Redesigning a minibinder for a HEAT repeat protein

The target is a HEAT repeat domain-containing protein from Hyphomicrobiales, possibly just one domain of it.

Target sequence: MYIEKDALVGRCEPVSARVVRAAHLARQCVDQHQPDQVRAQAEAALTLLLDDPSPKVRMAMADVLSTSVHSPLHIVTALVADQPEVAGYILARSTLLNDADLIDRVAYGAPTMQVLIAARPHVSFAVSAAIAELGSNDAVD

Starting minibinder: SPPPTREDLEDLKDDVEYAYRQLSDEKRTPAIRAEWKALKAEAKAFLRRGTDDPDLIEAMVRKLERFQAKLRAL

Predicted complex (target, then binder):
């Protein structure tokens, strides 16, 4: 079997296929019914995909990882530091971020970050107060 | 078939970057590196201009497709 042909196909994988693969790996990574080796291999693959040039690929993994407490913290940390389209999934949904993290992003983040944090299903009094007080600071004179 | 869109151009640019990064160090020669650096800069500048002219979009896509075909042949 000619192995170079298979490697070339993988190298030329289009963004649409990489999106599907990223979502699949993310589901495997957080699925506690998977063997430890399968989850570890998925985590390693996702770590490489943090460098994928397409934000669509990184958004696909962020979407899945944003709703699980089993998501690897180093991956979530990288995704929340990514551009707004990617980070938004983590900011709006992830329970791995504490109030201090959220308040910092309300205080120093763009207006879109405040909207995303406000959209979370559960927002503490401290975070709500920060949004109410600091959200008006982006108003133009 | 319908003409390529700006989104198709962005996706193709990212596909070429992905393929370029998958090259072995031996195949990522100085010539290939210089060619991709210049073509990527041109595609990025094109996208920043915001033009929707379908003929210009198609011309940029064809440049990227030619380079993608070169990478596939390595």
């Amino acid at each position: 079997m000619y192995i170079e042909k298979d490697a070339l196909v993988g190298r030329c994988e289009p963004v649409s296929a990489r999106v599907v693969r990223a979502a699949h790996l993310a589901r495997q990574c957080v699925d506690q019914h998977q063997p430890d080796q399968v989850r570890a291999q998925a985590e390693a693959a996702l770590t490489l995909l943090l460098d994928d040039p397409s934000p669509k690929v990184r958004m696909a993994m962020a979407d899945v990882l944003s709703t699980s407490v089993h998501s690897p913290l180093h991956i979530v940390t990288a995704l929340v530091a990514d551009q707004p389209e990617v980070a938004g999934y983590i900011l709006a949904r992830s329970t791995l971020l504490n109030d201090a993290d959220l308040i910092d992003r309300v205080a120093y983040g763009a207006p879109t970050m405040q909207v995303l944090i406000a959209a979370r299903p559960h927002v503490s009094f401290a975070v709500s107060a920060a949004i109410a007080e600091l959200g008006s600071n982006d108003a133009v004179d | 078939s319908p003409p390529p869109t700006r989104e198709d151009l962005e996706d193709l640019k990212d596909d070429v970057e992905y393929a370029y990064r998958q090259l072995s160090d031996e195949k990522r020669t100085p010539a290939i590196r210089a060619e991709w650096k210049a073509l990527k800069a041109e595609a990025k500048a094109f996208l920043r201009r915001g033009t929707d002219d379908p003929d210009l979009i198609e011309a940029m896509v064809r440049k990227l497709e030619r380079f993608q075909a070169k990478l596939r042949a390595l």

The structures and the effects of each mutation are all computed predictions, and none has been measured.

1. The first variant carries L74F, at the very end of the binder, where the leucine only grazes the target's R11. It is predicted to perform about like the starting design, which remains the running best. The phenylalanine also just grazes R11, while the binder's L23 and K27 lose touch with that arginine. This position probably sits too far out on the rim for a larger ring to add much.

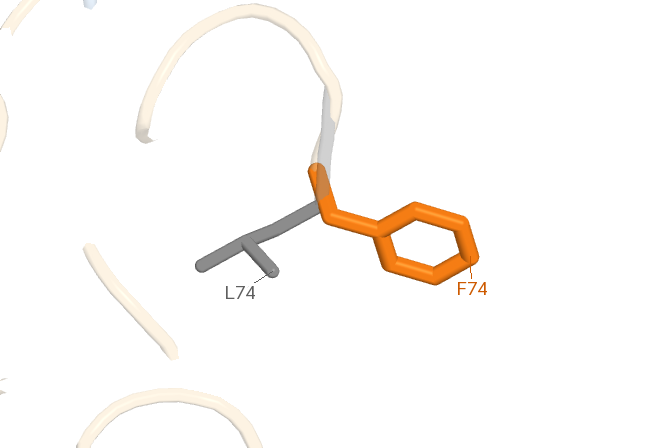
L74F, with the old side chain in gray and the new one in orange; target residues, blue in these close-ups, are too distant to be drawn here. These views use one predicted model apiece and draw its polar contacts as dashes; a bond that most other predictions lack is treated as absent in the text.

2. Next come D14R, A19V and R72D together. On the binder's first helix, D14 rests against the target's P53 and S54, and A19 against its R11; on the third helix, R72 lies against the target's C12. The predicted effect on binding is strongly unfavorable, and the variant is dropped. It has no reliable placement on the target, so there are no new contacts to read. Two charge reversals and a branched side chain arrive at once, and the blame cannot be pinned on any one of them.

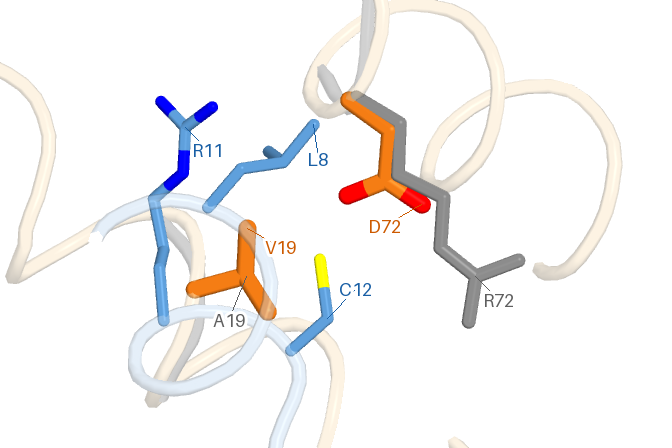
R72D and A19V laid onto the earlier design's pose, with the target's L8, R11 and C12.

3. This variant combines R21Q, T29S and D55A. The binder's R21, on the first helix, hydrogen bonds to the backbone of the target's D51, while T29 in a loop and D55 on the third helix have no lasting contact with the target. Against the running best, predicted binding is stronger, and all three mutations carry forward. Q21 only brushes the target's D51 and P53, and S29 and A55 stay clear of the interface. The contacts don't explain the gain, and no mutation can take the credit alone.

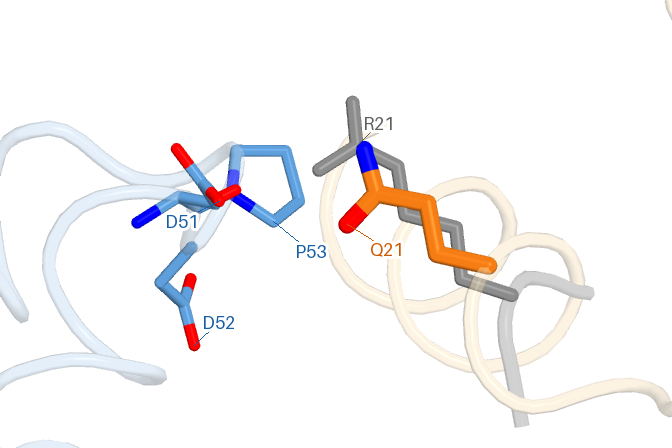
R21Q beside the target's D51, D52 and P53.

4. Now for L71R, on the binder's third helix, where the leucine makes a backbone hydrogen bond with the target's R11. The predicted call is that it greatly reduces binding, so the leucine stays. The binder shifts, leaving R71 in faint contact with the target's V9 and G10. The binder's Y18 and A19 both come off R11, A19 moves to the target's C12, and Y18 loses its hydrogen bond to the target's R21. A likely reason is that the new positive charge and the target's R11 repel each other, disturbing the contacts around them.

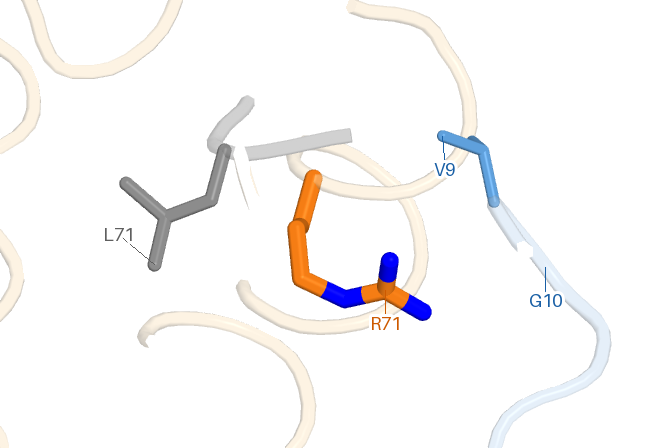
L71R with the target's V9 and G10.

5. K27W changes a lysine in the loop after the binder's first helix, whose positive charge sits close to that of the target's R11. The binder bearing it is predicted to perform like the running best, and the mutation is not kept. The tryptophan makes no consistent contact with the target. Removing a like charge should help in principle, but doing so with a bulky ring that finds no partner is apparently not enough.

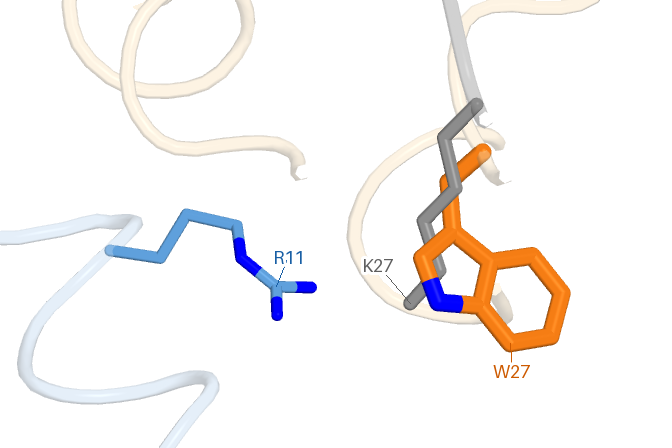
K27W and the target's R11.

6. A19W puts the largest side chain in place of a small one on the first helix, where the alanine sits against the target's R11. For binding, the computed verdict is very unfavorable, and the alanine stays. W19 lies against the target's C12 instead. The binder's Q22 and L23 lose their contacts with R11, and its R72 loses C12. The rigid ring probably takes up room that these neighbors need to close around the target's loop.

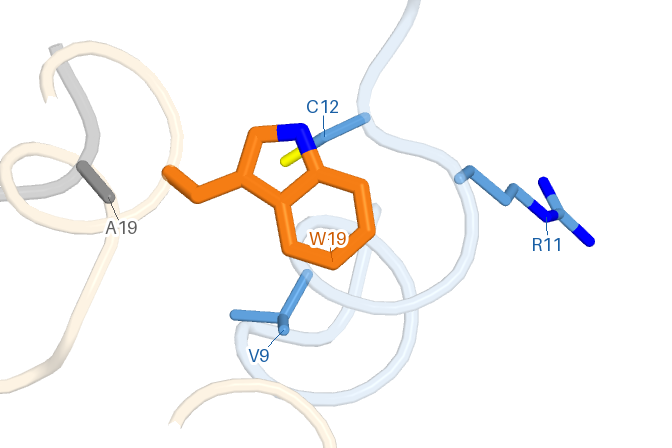
A19W among the target's V9, R11 and C12.

7. E17Y, Q21W and L23I come as a set. On the binder's first helix, E17 leans on the target's P53 and Q21 lightly touches its D51 and P53; just past the helix, L23 meets the target's R11. Compared with the running best, this variant is expected to bind far more weakly, and it is set aside. Y17 still reaches P53 and I23 still reaches R11, but W21 has no regular partner and the binder's A19 loses R11. The added bulk or the differently branched isoleucine might spoil the fit, though these modest contact changes say little about why the drop is so large.

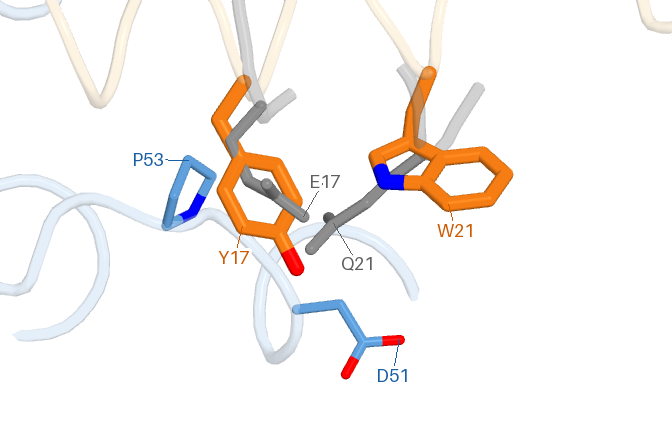
E17Y and Q21W with the target's D51 and P53.

8. This variant makes Q22K, K44R and L71I. The binder's Q22, at the end of the first helix, lies along the target's R11, L71 has its backbone hydrogen bond to the same arginine, and K44 on the second helix is off the interface. The prediction is reduced binding, so none of the three is kept. K22 touches the target's C12 instead, and neither R44 nor I71 holds a contact. The binder's Y18, A19 and L23 all lose R11, Y18 picks up C12, and the binder's R72 ends up near R11's like charge. A lysine pushing R11 away would fit this picture, but the isoleucine could contribute too.

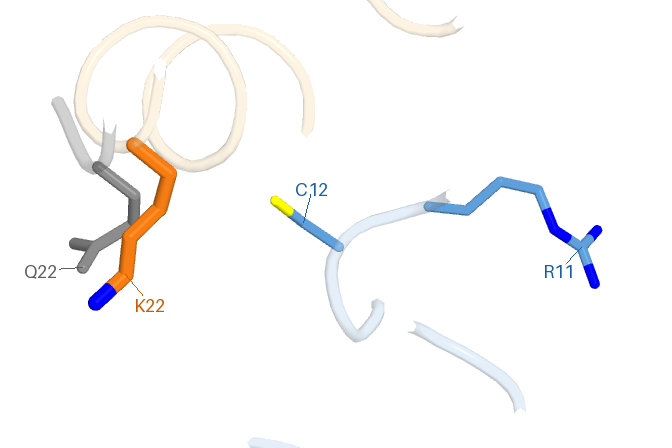
Q22K next to the target's R11 and C12.

9. A19E brings a negative charge to the first-helix position where alanine touches the target's R11. This binder is predicted to do about as well as the running best, which stays unchanged. E19 settles against the target's C12 and forms no salt bridge with R11. The binder's Y18 gains a hydrogen bond to the backbone of the target's G10, while L23 loses its contact with R11 and L71 its hydrogen bond. Gains and losses may roughly cancel. Position 19 seems able to accommodate a flexible glutamate much more easily than a tryptophan.

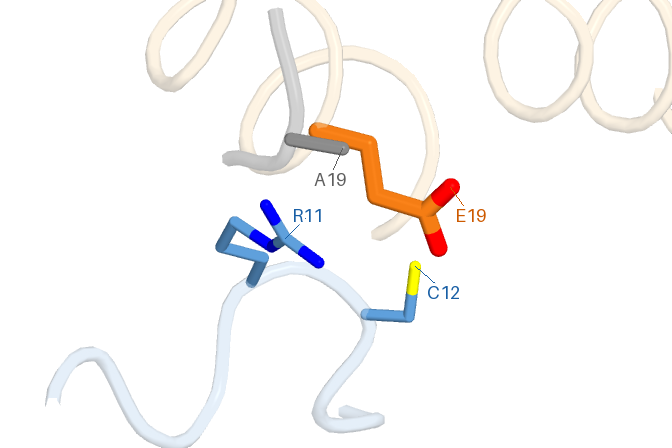
A19E with the target's R11 and C12.

10. Here the mutations are D11W, Q21L and L23E. On the binder's first helix, D11 touches the target's K56 and forms a salt bridge with it, and Q21 skims the target's D51 and P53; L23, in the loop, rests on the target's R11. The computed effect on binding is highly unfavorable, and the variant goes no further. No dependable bound structure emerges. Trading a salt-bridging aspartate for a large neutral ring is a plausible cause, but this variant cannot separate that from the other two changes.

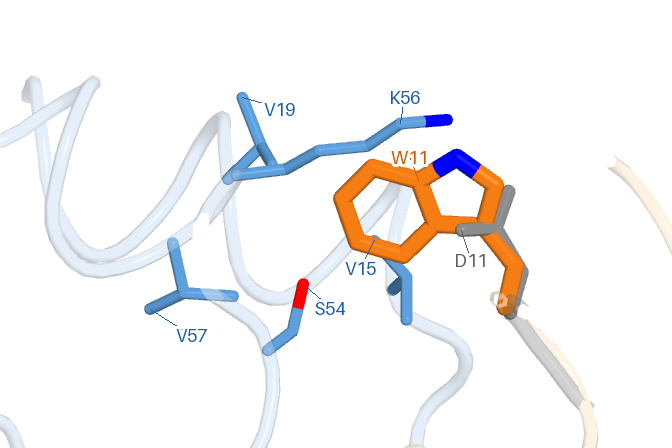
D11W laid onto the earlier design's pose, with the target's V15, V19, S54, K56 and V57.

11. K27E reverses the charge of the binder's loop lysine, which sits near the target's positively charged R11. Set against the running best, it is predicted to bind more strongly, and E27 carries forward. The glutamate forms a salt bridge with R11, although the binder's L71 gives up its backbone hydrogen bond to that residue. Turning repulsion into attraction is the likely benefit. Since tryptophan here made little difference, gaining the negative charge seems to matter more than just shedding the positive one.

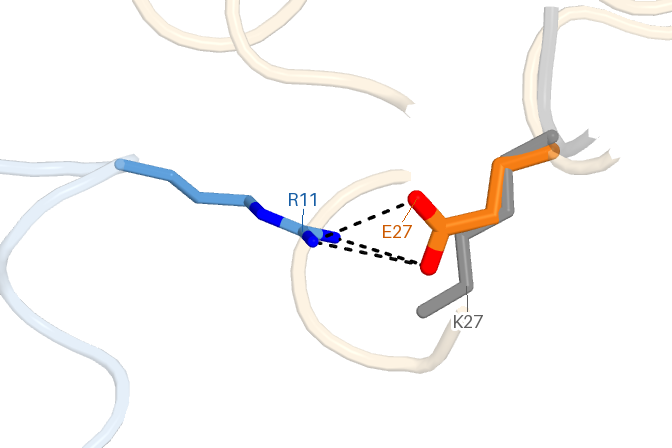
K27E and the target's R11.

12. L71E changes the third-helix leucine, which by now makes only glancing contact with the target's R11. The predicted call is enhanced binding, making this the new running best. E71 itself still only grazes R11, and the new contacts appear elsewhere: the binder's Y18 reaches the target's D52, and Q21 hydrogen bonds to the backbone of the target's D51. Longer-range attraction to R11 may help seat the binder. That would fit the opposite result with arginine here, and the lack of any gain in the variant containing isoleucine.

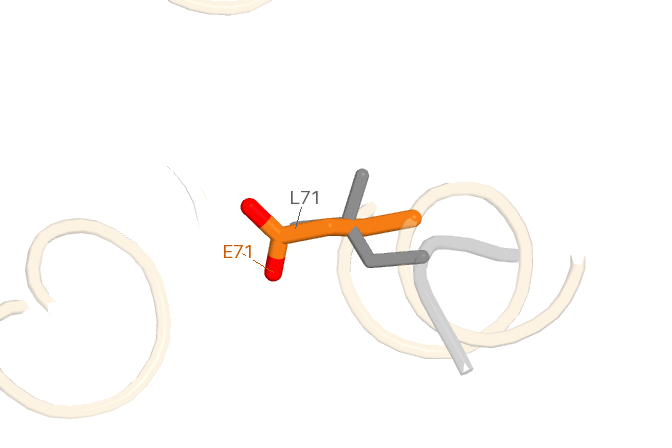
L71E, with no target residue near enough to be drawn.

13. D11S swaps in a smaller, neutral side chain on the first helix, where the aspartate now touches the target's V15 and K56 and keeps its salt bridge with K56. The binder bearing it is predicted to fall far short of the running best, so D11 stays. The variant cannot be placed on the target with any confidence. Serine can hydrogen bond but has no charge to pair with the lysine, which suggests that the salt bridge is important. Its loss could also account for the result with the variant containing D11W.

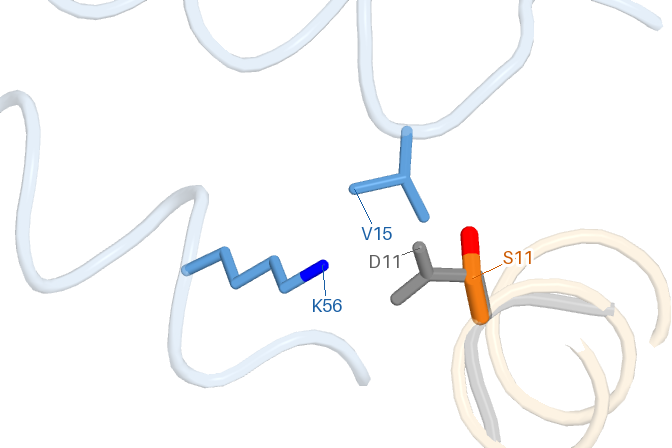
D11S laid onto the earlier design's pose, with the target's V15 and K56.

14. D15Y sits in the middle of the binder's first helix. The aspartate there rests against the target's P14, hydrogen bonds to the backbone of its V15 and forms a salt bridge with its R18. The modelled effect on binding is sharply unfavorable, and the mutation is rejected. The prediction yields no convincing complex. A small carboxylate can serve both a backbone amide and an arginine, whereas tyrosine is uncharged and probably too large to put its hydroxyl in the same place.

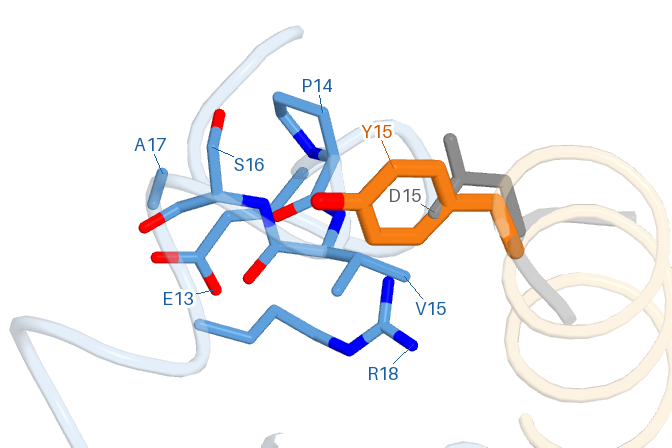
D15Y laid onto the earlier design's pose, with the target's E13, P14, V15, S16, A17 and R18.

15. D15F tries a purely hydrophobic ring in place of the same aspartate, with its contacts to the target's P14, V15 and R18. Relative to the running best, predicted binding is much weaker, and D15 stays. Again the binder has no trustworthy position on the target. With or without a hydroxyl, an aromatic ring seems a poor substitute, though lost charge and added bulk cannot be told apart here.

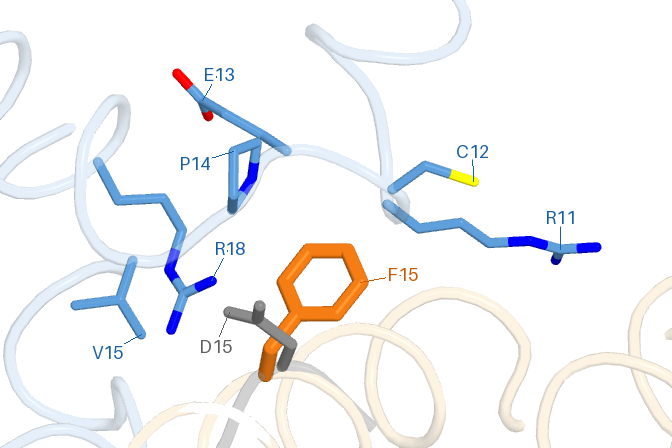
D15F laid onto the earlier design's pose, with the target's R11, C12, E13, P14, V15 and R18.

16. E7Y changes a glutamate near the start of the first helix, which lies against the target's K56 and forms a salt bridge with it. The prediction is a steep loss of binding, and the glutamate is retained. How this variant would sit on the target is left unresolved. A tyrosine can lie alongside a lysine but cannot balance its charge, so K56 may need both of its acidic partners, the binder's E7 and D11.

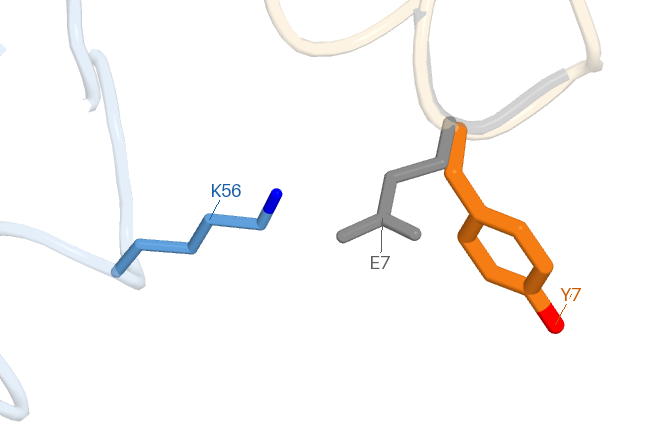
E7Y laid onto the earlier design's pose, with the target's K56.

The best design overall is variant 12, which carries R21Q, K27E, T29S, D55A and L71E. It is predicted to bind far better than the starting design, and its interface is modelled with confidence.

Final sequence: SPPPTREDLEDLKDDVEYAYQQLSDEERSPAIRAEWKALKAEAKAFLRRGTDDPALIEAMVRKLERFQAKERAL

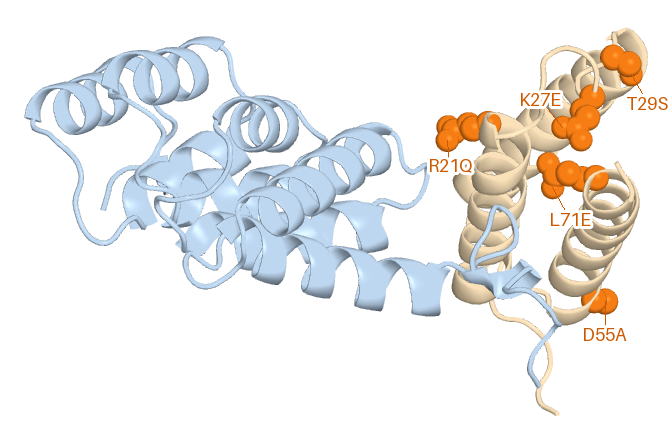
The final complex, with the target in pale blue, the binder in pale orange and the side chains that differ from the start as orange spheres.

So what does this target want? Above all, the predictions favor acidic side chains facing its lysine and arginines. On the binder's first helix, E7 and D11 pair with the target's K56, and D15 pairs with its R18 while hydrogen bonding to the backbone of its V15. Every variant that replaced one of these with a neutral residue lost its well-defined complex. Around the target's R11, the predictions favor glutamate at binder position 27, which forms a salt bridge, and at 71, which seems to act from farther away.

The rest of the modelled interface is largely a matter of close fit. The binder's Y18, never mutated here, touches the target's R11, R18, D52 and P53 and hydrogen bonds to the target's R21. The binder's A19, Q22 and L23 gather around R11, and its R72 rests on the target's C12. Binder residues D14 and E17 cover the target's P53, with Q21 bonding to the backbone of its D51. Positions 14, 17, 21, 22, 23 and 72 were changed only in combinations, so their individual needs are less certain.

The predictions argue against aromatic rings in place of the helix's salt-bridging acids, tryptophan at position 19, and added positive charge near the target's R11, most clearly at position 71. Large rings at the edge, at positions 27 and 74, bring no predicted gain.